# Pairing a minibinder with a strand edge and helix of acetolactate synthase

An exposed β-strand offers backbone hydrogen bonds that almost any sequence can make, so a binder must draw its specificity from the side chains around it. At this site on Marinobacter acetolactate synthase, those side chains and a neighboring helix form a mixed surface. The chemical problem is to cover its nonpolar parts while accommodating acidic and basic groups close by.

The target sequence, possibly a single domain of the enzyme, is: MTTSTENAKTHTLTCRMAAEAAAIERLCQVTRIRGFRIEQMQVQTDAGELEISMTLSGERSIDMLRSQIEKLHTVLSLQPEAMPSPGTAADMRQTA

The starting minibinder, 91 residues long, is: GPTLSVDVLPPPEDPGKIVELRIKADEGARQAADASREFLRRYPAAPPRIERLLSLLQELGAESINLRFEDEVIDGRPYRRAEIEVVFPPQ

Predicted complex (target, then binder):
Amino acid sequence: MTTSTENAKTHTLTCRMAAEAAAIERLCQVTRIRGFRIEQMQVQTDAGELEISMTLSGERSIDMLRSQIEKLHTVLSLQPEAMPSPGTAADMRQTA
Amino acid sequence: GPTLSVDVLPPPEDPGKIVELRIKADEGARQAADASREFLRRYPAAPPRIERLLSLLQELGAESINLRFEDEVIDGRPYRRAEIEVVFPPQ
């Protein structure tokens, strides 16, 4: 039984960008063109840079999106992938 | 600084792909909210236009921008509603 009625996978992506004109627009454009929807986005301006966090949904590979984002000239850094255990059995370790 | 919420909702023209936008801005941003509402009225809601608005807000000196999308059903039709909260630096 295959159900596609569940929500698409949700991903979190955080990066720092130069505060260049259209930097946010280009980031959003790449994200959309690669097949992801932005569900939420936060932008904080800090010392002439932008700290940007996004919550995305989509069926495509998040690693491919990350690779495309890293190629943008305005991207100064992209945080490492979050732990791949979102809401997970790994949290049920026997630590007491 | 104080925050003034001003909702800017473009009229829906294509319910299957419409993104409605709400802009919440601090008290000094009422006229900017009116201009943003007029911009969205001219350019019906679509992801590329919202993306351009985010860049404009950053160019205008916004300290923070928080965008949220919500799926909504109105009169049996699906809509995707966008809400933007923006904060500008204090004087």

All structures and effects on binding described here are computed, and none has been tested experimentally.

In the starting design, binder strand 3 runs along the target strand, with E63, I65, L67 and F69 making backbone hydrogen bonds to target T45, V43, M41 and E39, respectively. Binder helix 2 lies against the target helix, placing L54 and Q58 on target I24, while binder E51 and R52 form salt bridges with target R32 and E25. At one end of the paired strands, binder D71 and R80 meet the opposite charges of target R37 and E39.

## The helix margins and the paired strands

Trial 1 makes the mutations P48->E/E59->R, and predicted binding holds at about the starting level. Binder P48, in the loop before helix 2, rests against target R32. A glutamate could in principle pair with that arginine, but this one only grazes it. Further along the helix, arginine at binder position 59 gives up the contact with target A21. Neither original contact appears essential, and the starting design remains the current lead.

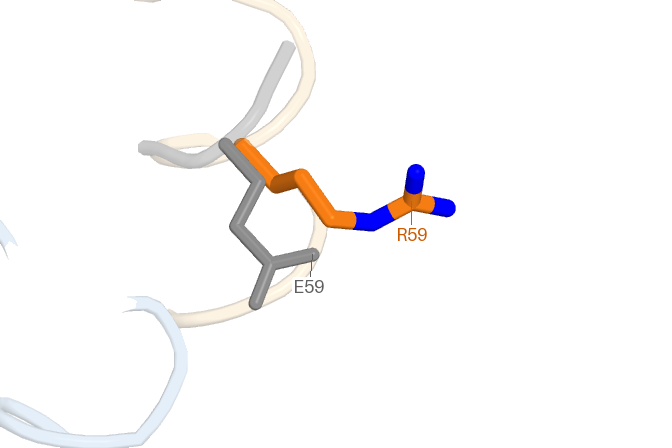
E59->R is shown with the old binder laid onto the new pose and no target residue near enough to draw; close-ups use gray for the old side chain, orange for the new and blue for the target. Dashes in these pictures mark polar contacts in a single prediction; the text goes by what most predictions agree on, which may be fewer bonds.

Trial 2 compares L67->V/R80->W with the current lead, and the computed outcome is roughly flat for binding. Valine, well suited to a strand, keeps both the backbone bond and the packing with target M41. Tryptophan on binder strand 4 loses the arginine's salt bridge to target E39 and its hydrogen bond to the backbone of target I38, but also removes a positive charge from beside target R37. These effects may offset each other, or the valine may compensate. Neither mutation is kept.

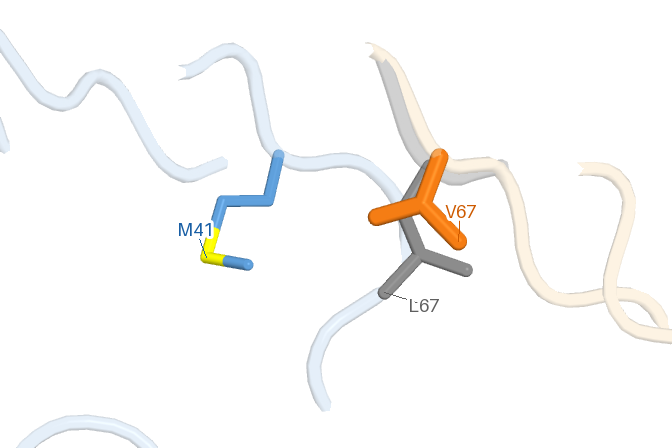
Binder mutation L67->V is shown with target M41.

With E63->K built into the binder in trial 3, the target is predicted to find it an essentially unchanged partner. This strand 3 residue bonds to target T45 through its backbone, which lysine does just as glutamate did. That may be why the charge reversal matters so little. Elsewhere, target E39 gains packing from binder F69 but also has the like charge of binder D71 nearby. The current lead stays as it is.

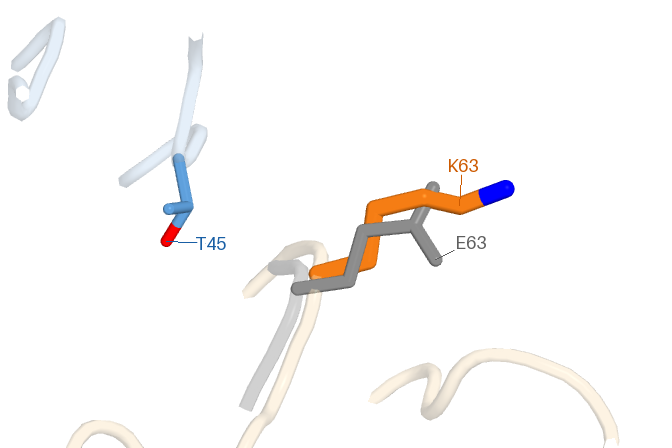
Binder mutation E63->K is shown with target T45.

In the E59->R/I65->L variant of trial 4, modeled recognition of the target about equals that of the current lead. Leucine keeps the backbone bond to target V43 and adds side-chain packing against it, while the arginine only brushes target A21. Binder S64 gains a hydrogen bond to target Q44, and binder S55 loses its bond to the backbone of target E25. The exchange brings no net benefit and is not carried forward.

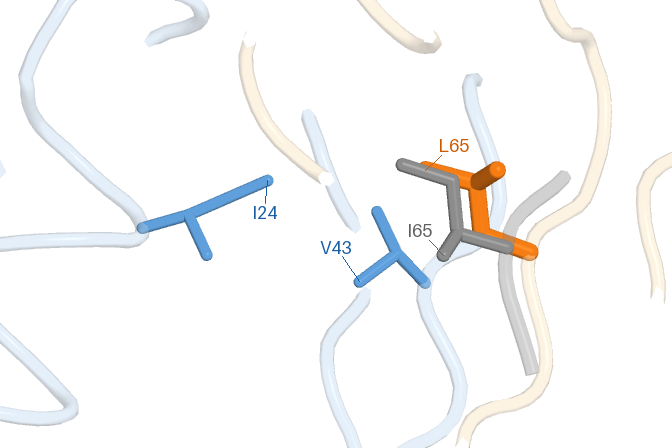
Binder mutation I65->L is shown with target I24 and V43.

Trial 5 takes I65->L alone, and predicted binding again holds. Leucine still packs against target V43, so that contact does not depend on the mutation at position 59. Binder F69 also settles against target E39. The added contacts do not amount to a better design, and the current lead keeps its isoleucine.

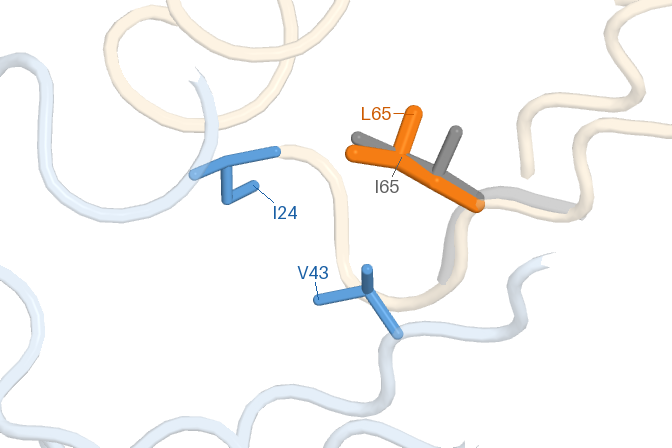
The single binder mutation I65->L is shown with target I24 and V43.

Trial 6 sets Q58->M/I65->F against the current lead, with a computed result that is about level for binding. The larger phenylalanine reaches both target V43 and I24 while preserving the strand pairing. Methionine on helix 2 stays on target I24 but loses the glutamine's contact with target L50. Nearby hydrogen bonds rearrange: binder N66 gains one to target Q40, for example, while binder S55 and A62 lose theirs to target E25 and T45. The pair seems to trade one set of interactions for another and is not kept.

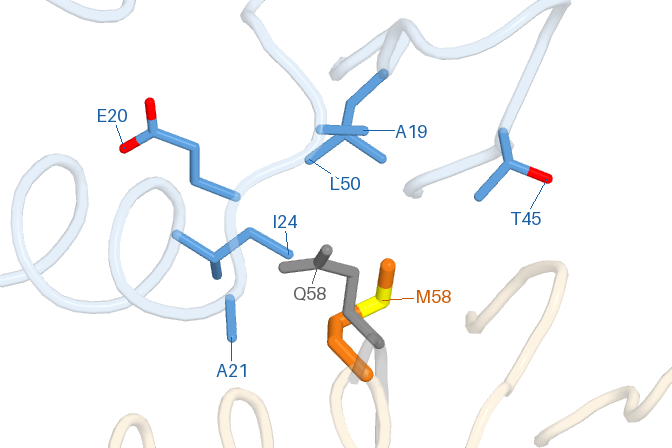
Binder mutation Q58->M is shown with target A19, E20, A21, I24, T45 and L50.

When P12->A/E63->K is introduced in trial 7, the target is predicted to find the binder a tighter partner. Binder position 12 lies in a loop and makes no lasting contact with the target as either residue. Lysine keeps the backbone bond to target T45, and binder E59 slips off target A21, so the contacts do not explain the gain. Since E63->K alone is neutral, P12->A appears to contribute, by itself or together with the lysine, perhaps by relaxing the loop. Both mutations enter the current lead.

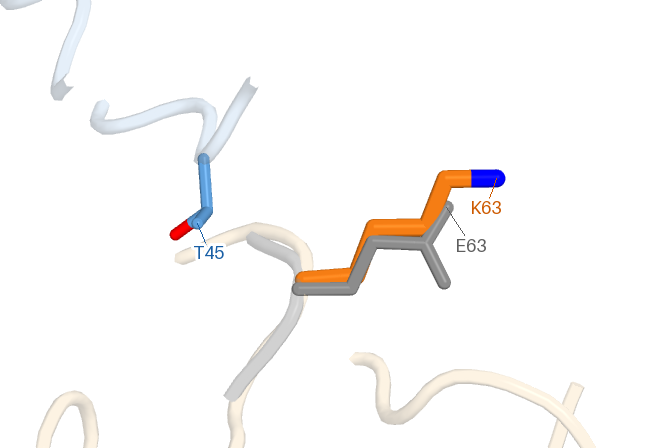
Binder mutation E63->K, made here alongside P12->A, is shown with target T45.

## The helix face and its charged surroundings

In the L54->K variant of trial 8, predicted recognition is poorer than in the current lead. Leucine on helix 2 covers target I24, whereas lysine lies against target M41 instead. Binder Q58 also loses contact with target I24, and binder F69 with target I38. The likely cost is that a charged group replaces a good hydrophobic partner on a nonpolar patch. Leucine stays.

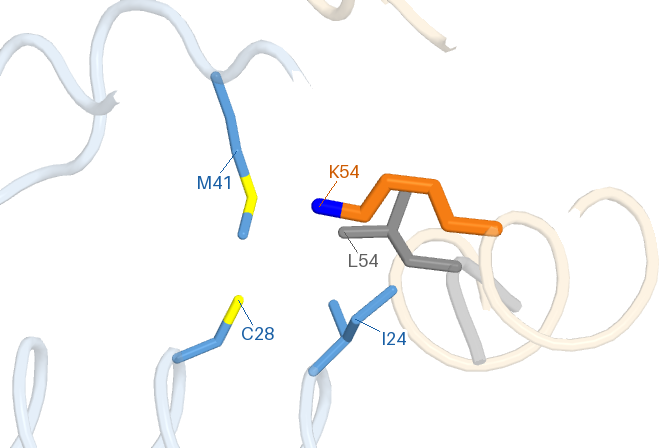
Binder mutation L54->K is shown with target I24, C28 and M41.

Trial 9 concerns R80->Q, and modeled binding worsens. The shorter, neutral glutamine only skims target R37 and reproduces neither the salt bridge to target E39 nor the hydrogen bond to the backbone of target I38. In this background, those interactions seem to outweigh any repulsion between the arginines, and binder R80 is retained. Their loss is tolerated in trial 2, but that involves a different replacement, a second mutation and an earlier lead.

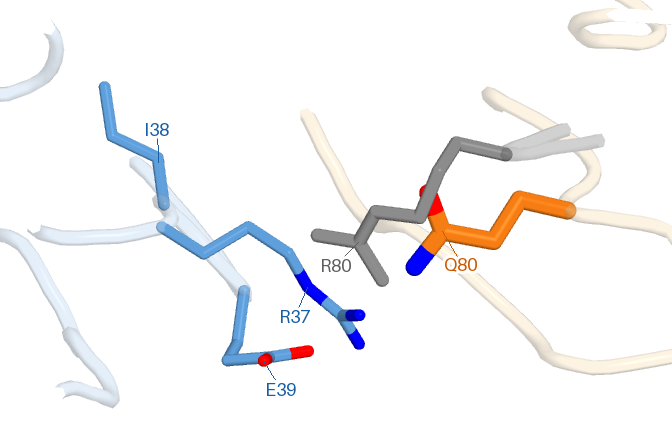
Binder mutation R80->Q is shown with target R37, I38 and E39.

Trial 10 compares A45->P with the current lead, and the computed outcome is negative for binding. Neither residue at this binder loop position engages the target. Binder P48 and E59 actually gain packing against target R32 and A21, so the contacts offer no explanation. Proline may restrict the loop before helix 2 unfavorably, and the alanine stays.

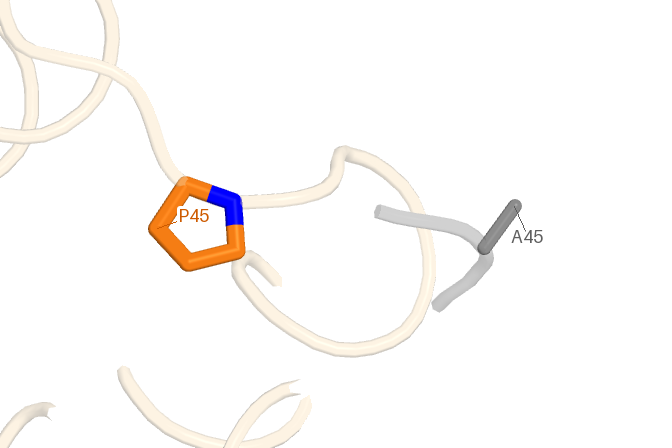
Binder mutation A45->P is shown with the old binder laid onto the new pose and no target residue close enough to draw.

Given L53->D/E59->Q in trial 11, the binder is expected to be a far looser partner. Binder position 53 has no stable target contact before or after, and glutamine at 59 makes only a glancing approach to target A21. Such small interface changes do not account for the drop. Aspartate is a poor helix former and may disturb helix 2 or its packing within the binder, although the trial does not separate the two mutations. Both are discarded.

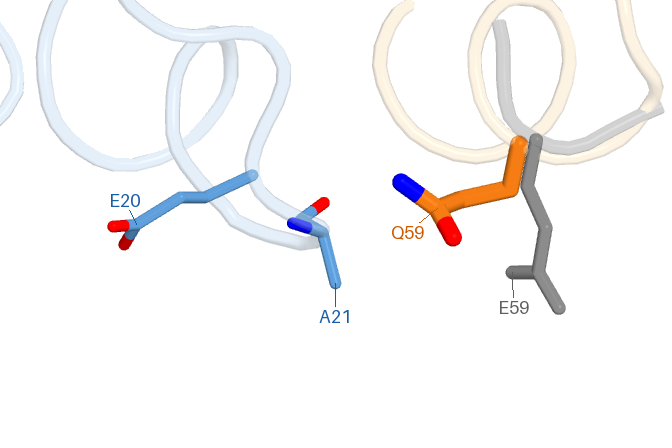
Binder mutation E59->Q is shown with target E20 and A21.

In the R49->E variant of trial 12, modeled recognition falls below that of the current lead. Binder R49, early in helix 2, sits near the like charge of target R32, so a reversal looks attractive on paper. Yet the glutamate forms no salt bridge or other persistent contact with the target. The contacts leave the loss unexplained, and the arginine is kept.

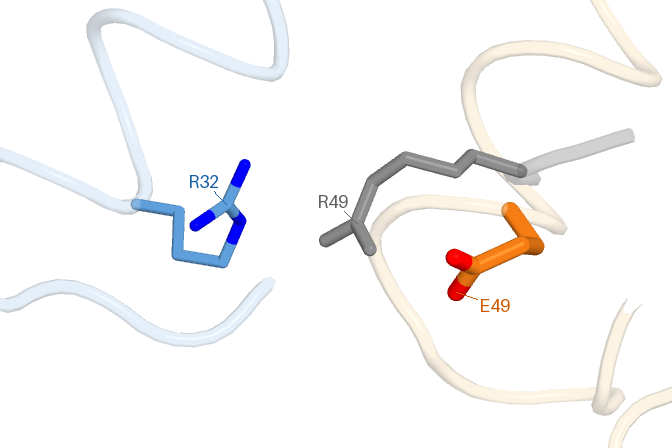
Binder mutation R49->E is shown with target R32.

## The sheet surface and the nonpolar patch

Trial 13 turns to R80->F, and predicted binding worsens sharply. Phenylalanine can supply neither the arginine's charge for target E39 nor its hydrogen bond to target I38, and the ring finds no packing on the target in return. Together with the glutamine result, this supports keeping arginine in the current lead. Lost polar contacts alone do not explain why phenylalanine fares so much worse, or why the earlier tryptophan variant holds.

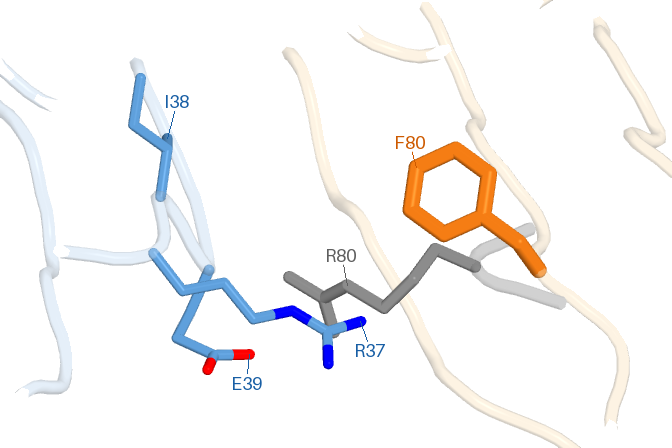
Binder mutation R80->F is shown with target R37, I38 and E39.

Trial 14 weighs R68->H against the current lead, and the computed effect on binding is negative. In the current lead, this strand 3 arginine lies against target Q40. Histidine makes only slight contact with target E39 and Q40, and binder R52 loses its packing on target E25. A long, flexible side chain probably reaches across the paired strands better than a short ring does. The mutation is not kept.

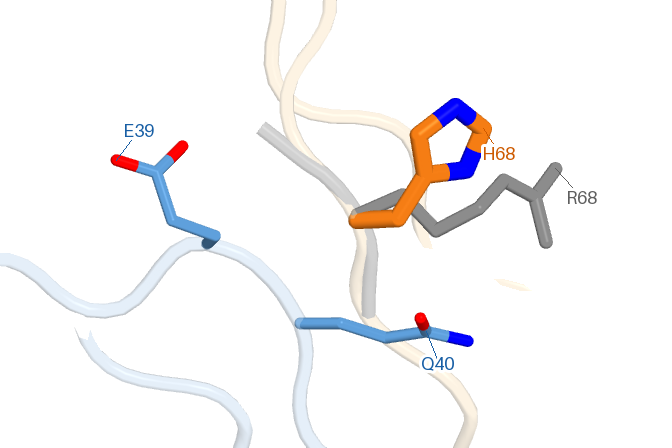
Binder mutation R68->H is shown with target E39 and Q40.

With L54->D in trial 15, the target is predicted to find the binder a much looser partner. Aspartate hydrogen-bonds to the backbone of target A22 but abandons target I24. Binder Q58 comes away from target I24 and L50, and binder R52 loses its packing on target E25. Since both positive and negative replacements do poorly, the likely common cause is lost hydrophobic packing, for which the new hydrogen bond does not compensate. Leucine again stays.

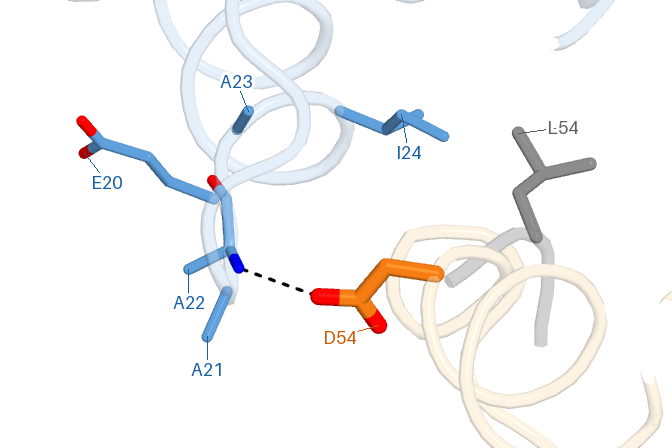
Binder mutation L54->D is shown with target E20, A21, A22, A23 and I24.

In the P10->L variant of trial 16, predicted recognition improves over the current lead. The position lies on binder strand 1 and has no sustained target contact in either form. Binder E59 regains target A21, while binder E51 and F69 lose packing on target E25 and I38, which does not clearly explain the gain. Leucine restores a backbone NH and may suit the strand better than proline. The mutation is carried forward.

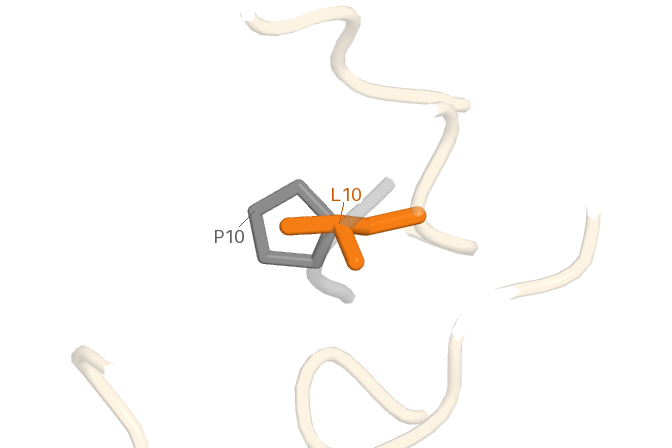
Binder mutation P10->L is shown with no target residue near enough to draw.

## The assembled interface

The best design overall carries P10->L/P12->A/E63->K. It is predicted to be far better than the starting design, and its interface is modeled with confidence.

Its sequence is: GPTLSVDVLLPAEDPGKIVELRIKADEGARQAADASREFLRRYPAAPPRIERLLSLLQELGAKSINLRFEDEVIDGRPYRRAEIEVVFPPQ

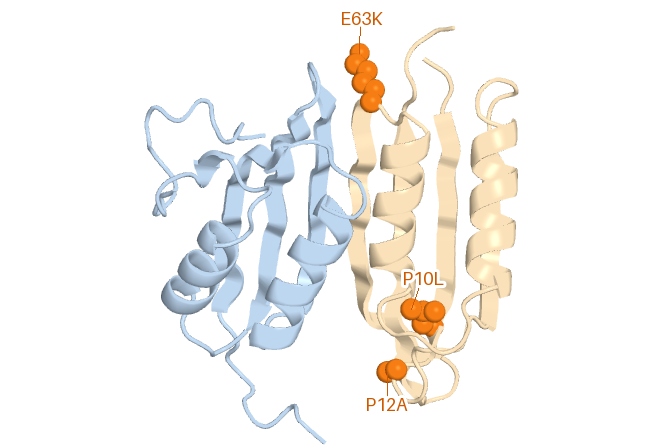
The whole final complex is shown with the target in pale blue, the binder in pale orange and the side chains that differ from the start as orange spheres.

The predictions favor a binder that pairs positions 63, 65, 67 and 69 with the target strand through its backbone. Side chains there have some latitude: lysine is accepted at 63, and variants with other hydrophobic residues at 65 and 67 hold level. Binder position 68 prefers arginine to histidine for reaching target Q40.

On helix 2, the predictions favor a nonpolar leucine at binder position 54 against target I24, with Q58 beside it. Around this patch, the best design retains salt bridges from binder E51, R52 and D71 to target R32, E25 and R37, though no trial tests them directly. Arginine is favored at binder position 80, at least in the later background, where it serves both target E39 and the backbone of target I38.

The models argue against charge at binder position 54, glutamine or phenylalanine at 80, glutamate at 49, proline at 45 and the L53->D/E59->Q pair. They favor preserving the existing contact chemistry, with leucine and alanine replacing the prolines at binder positions 10 and 12, outside the interface.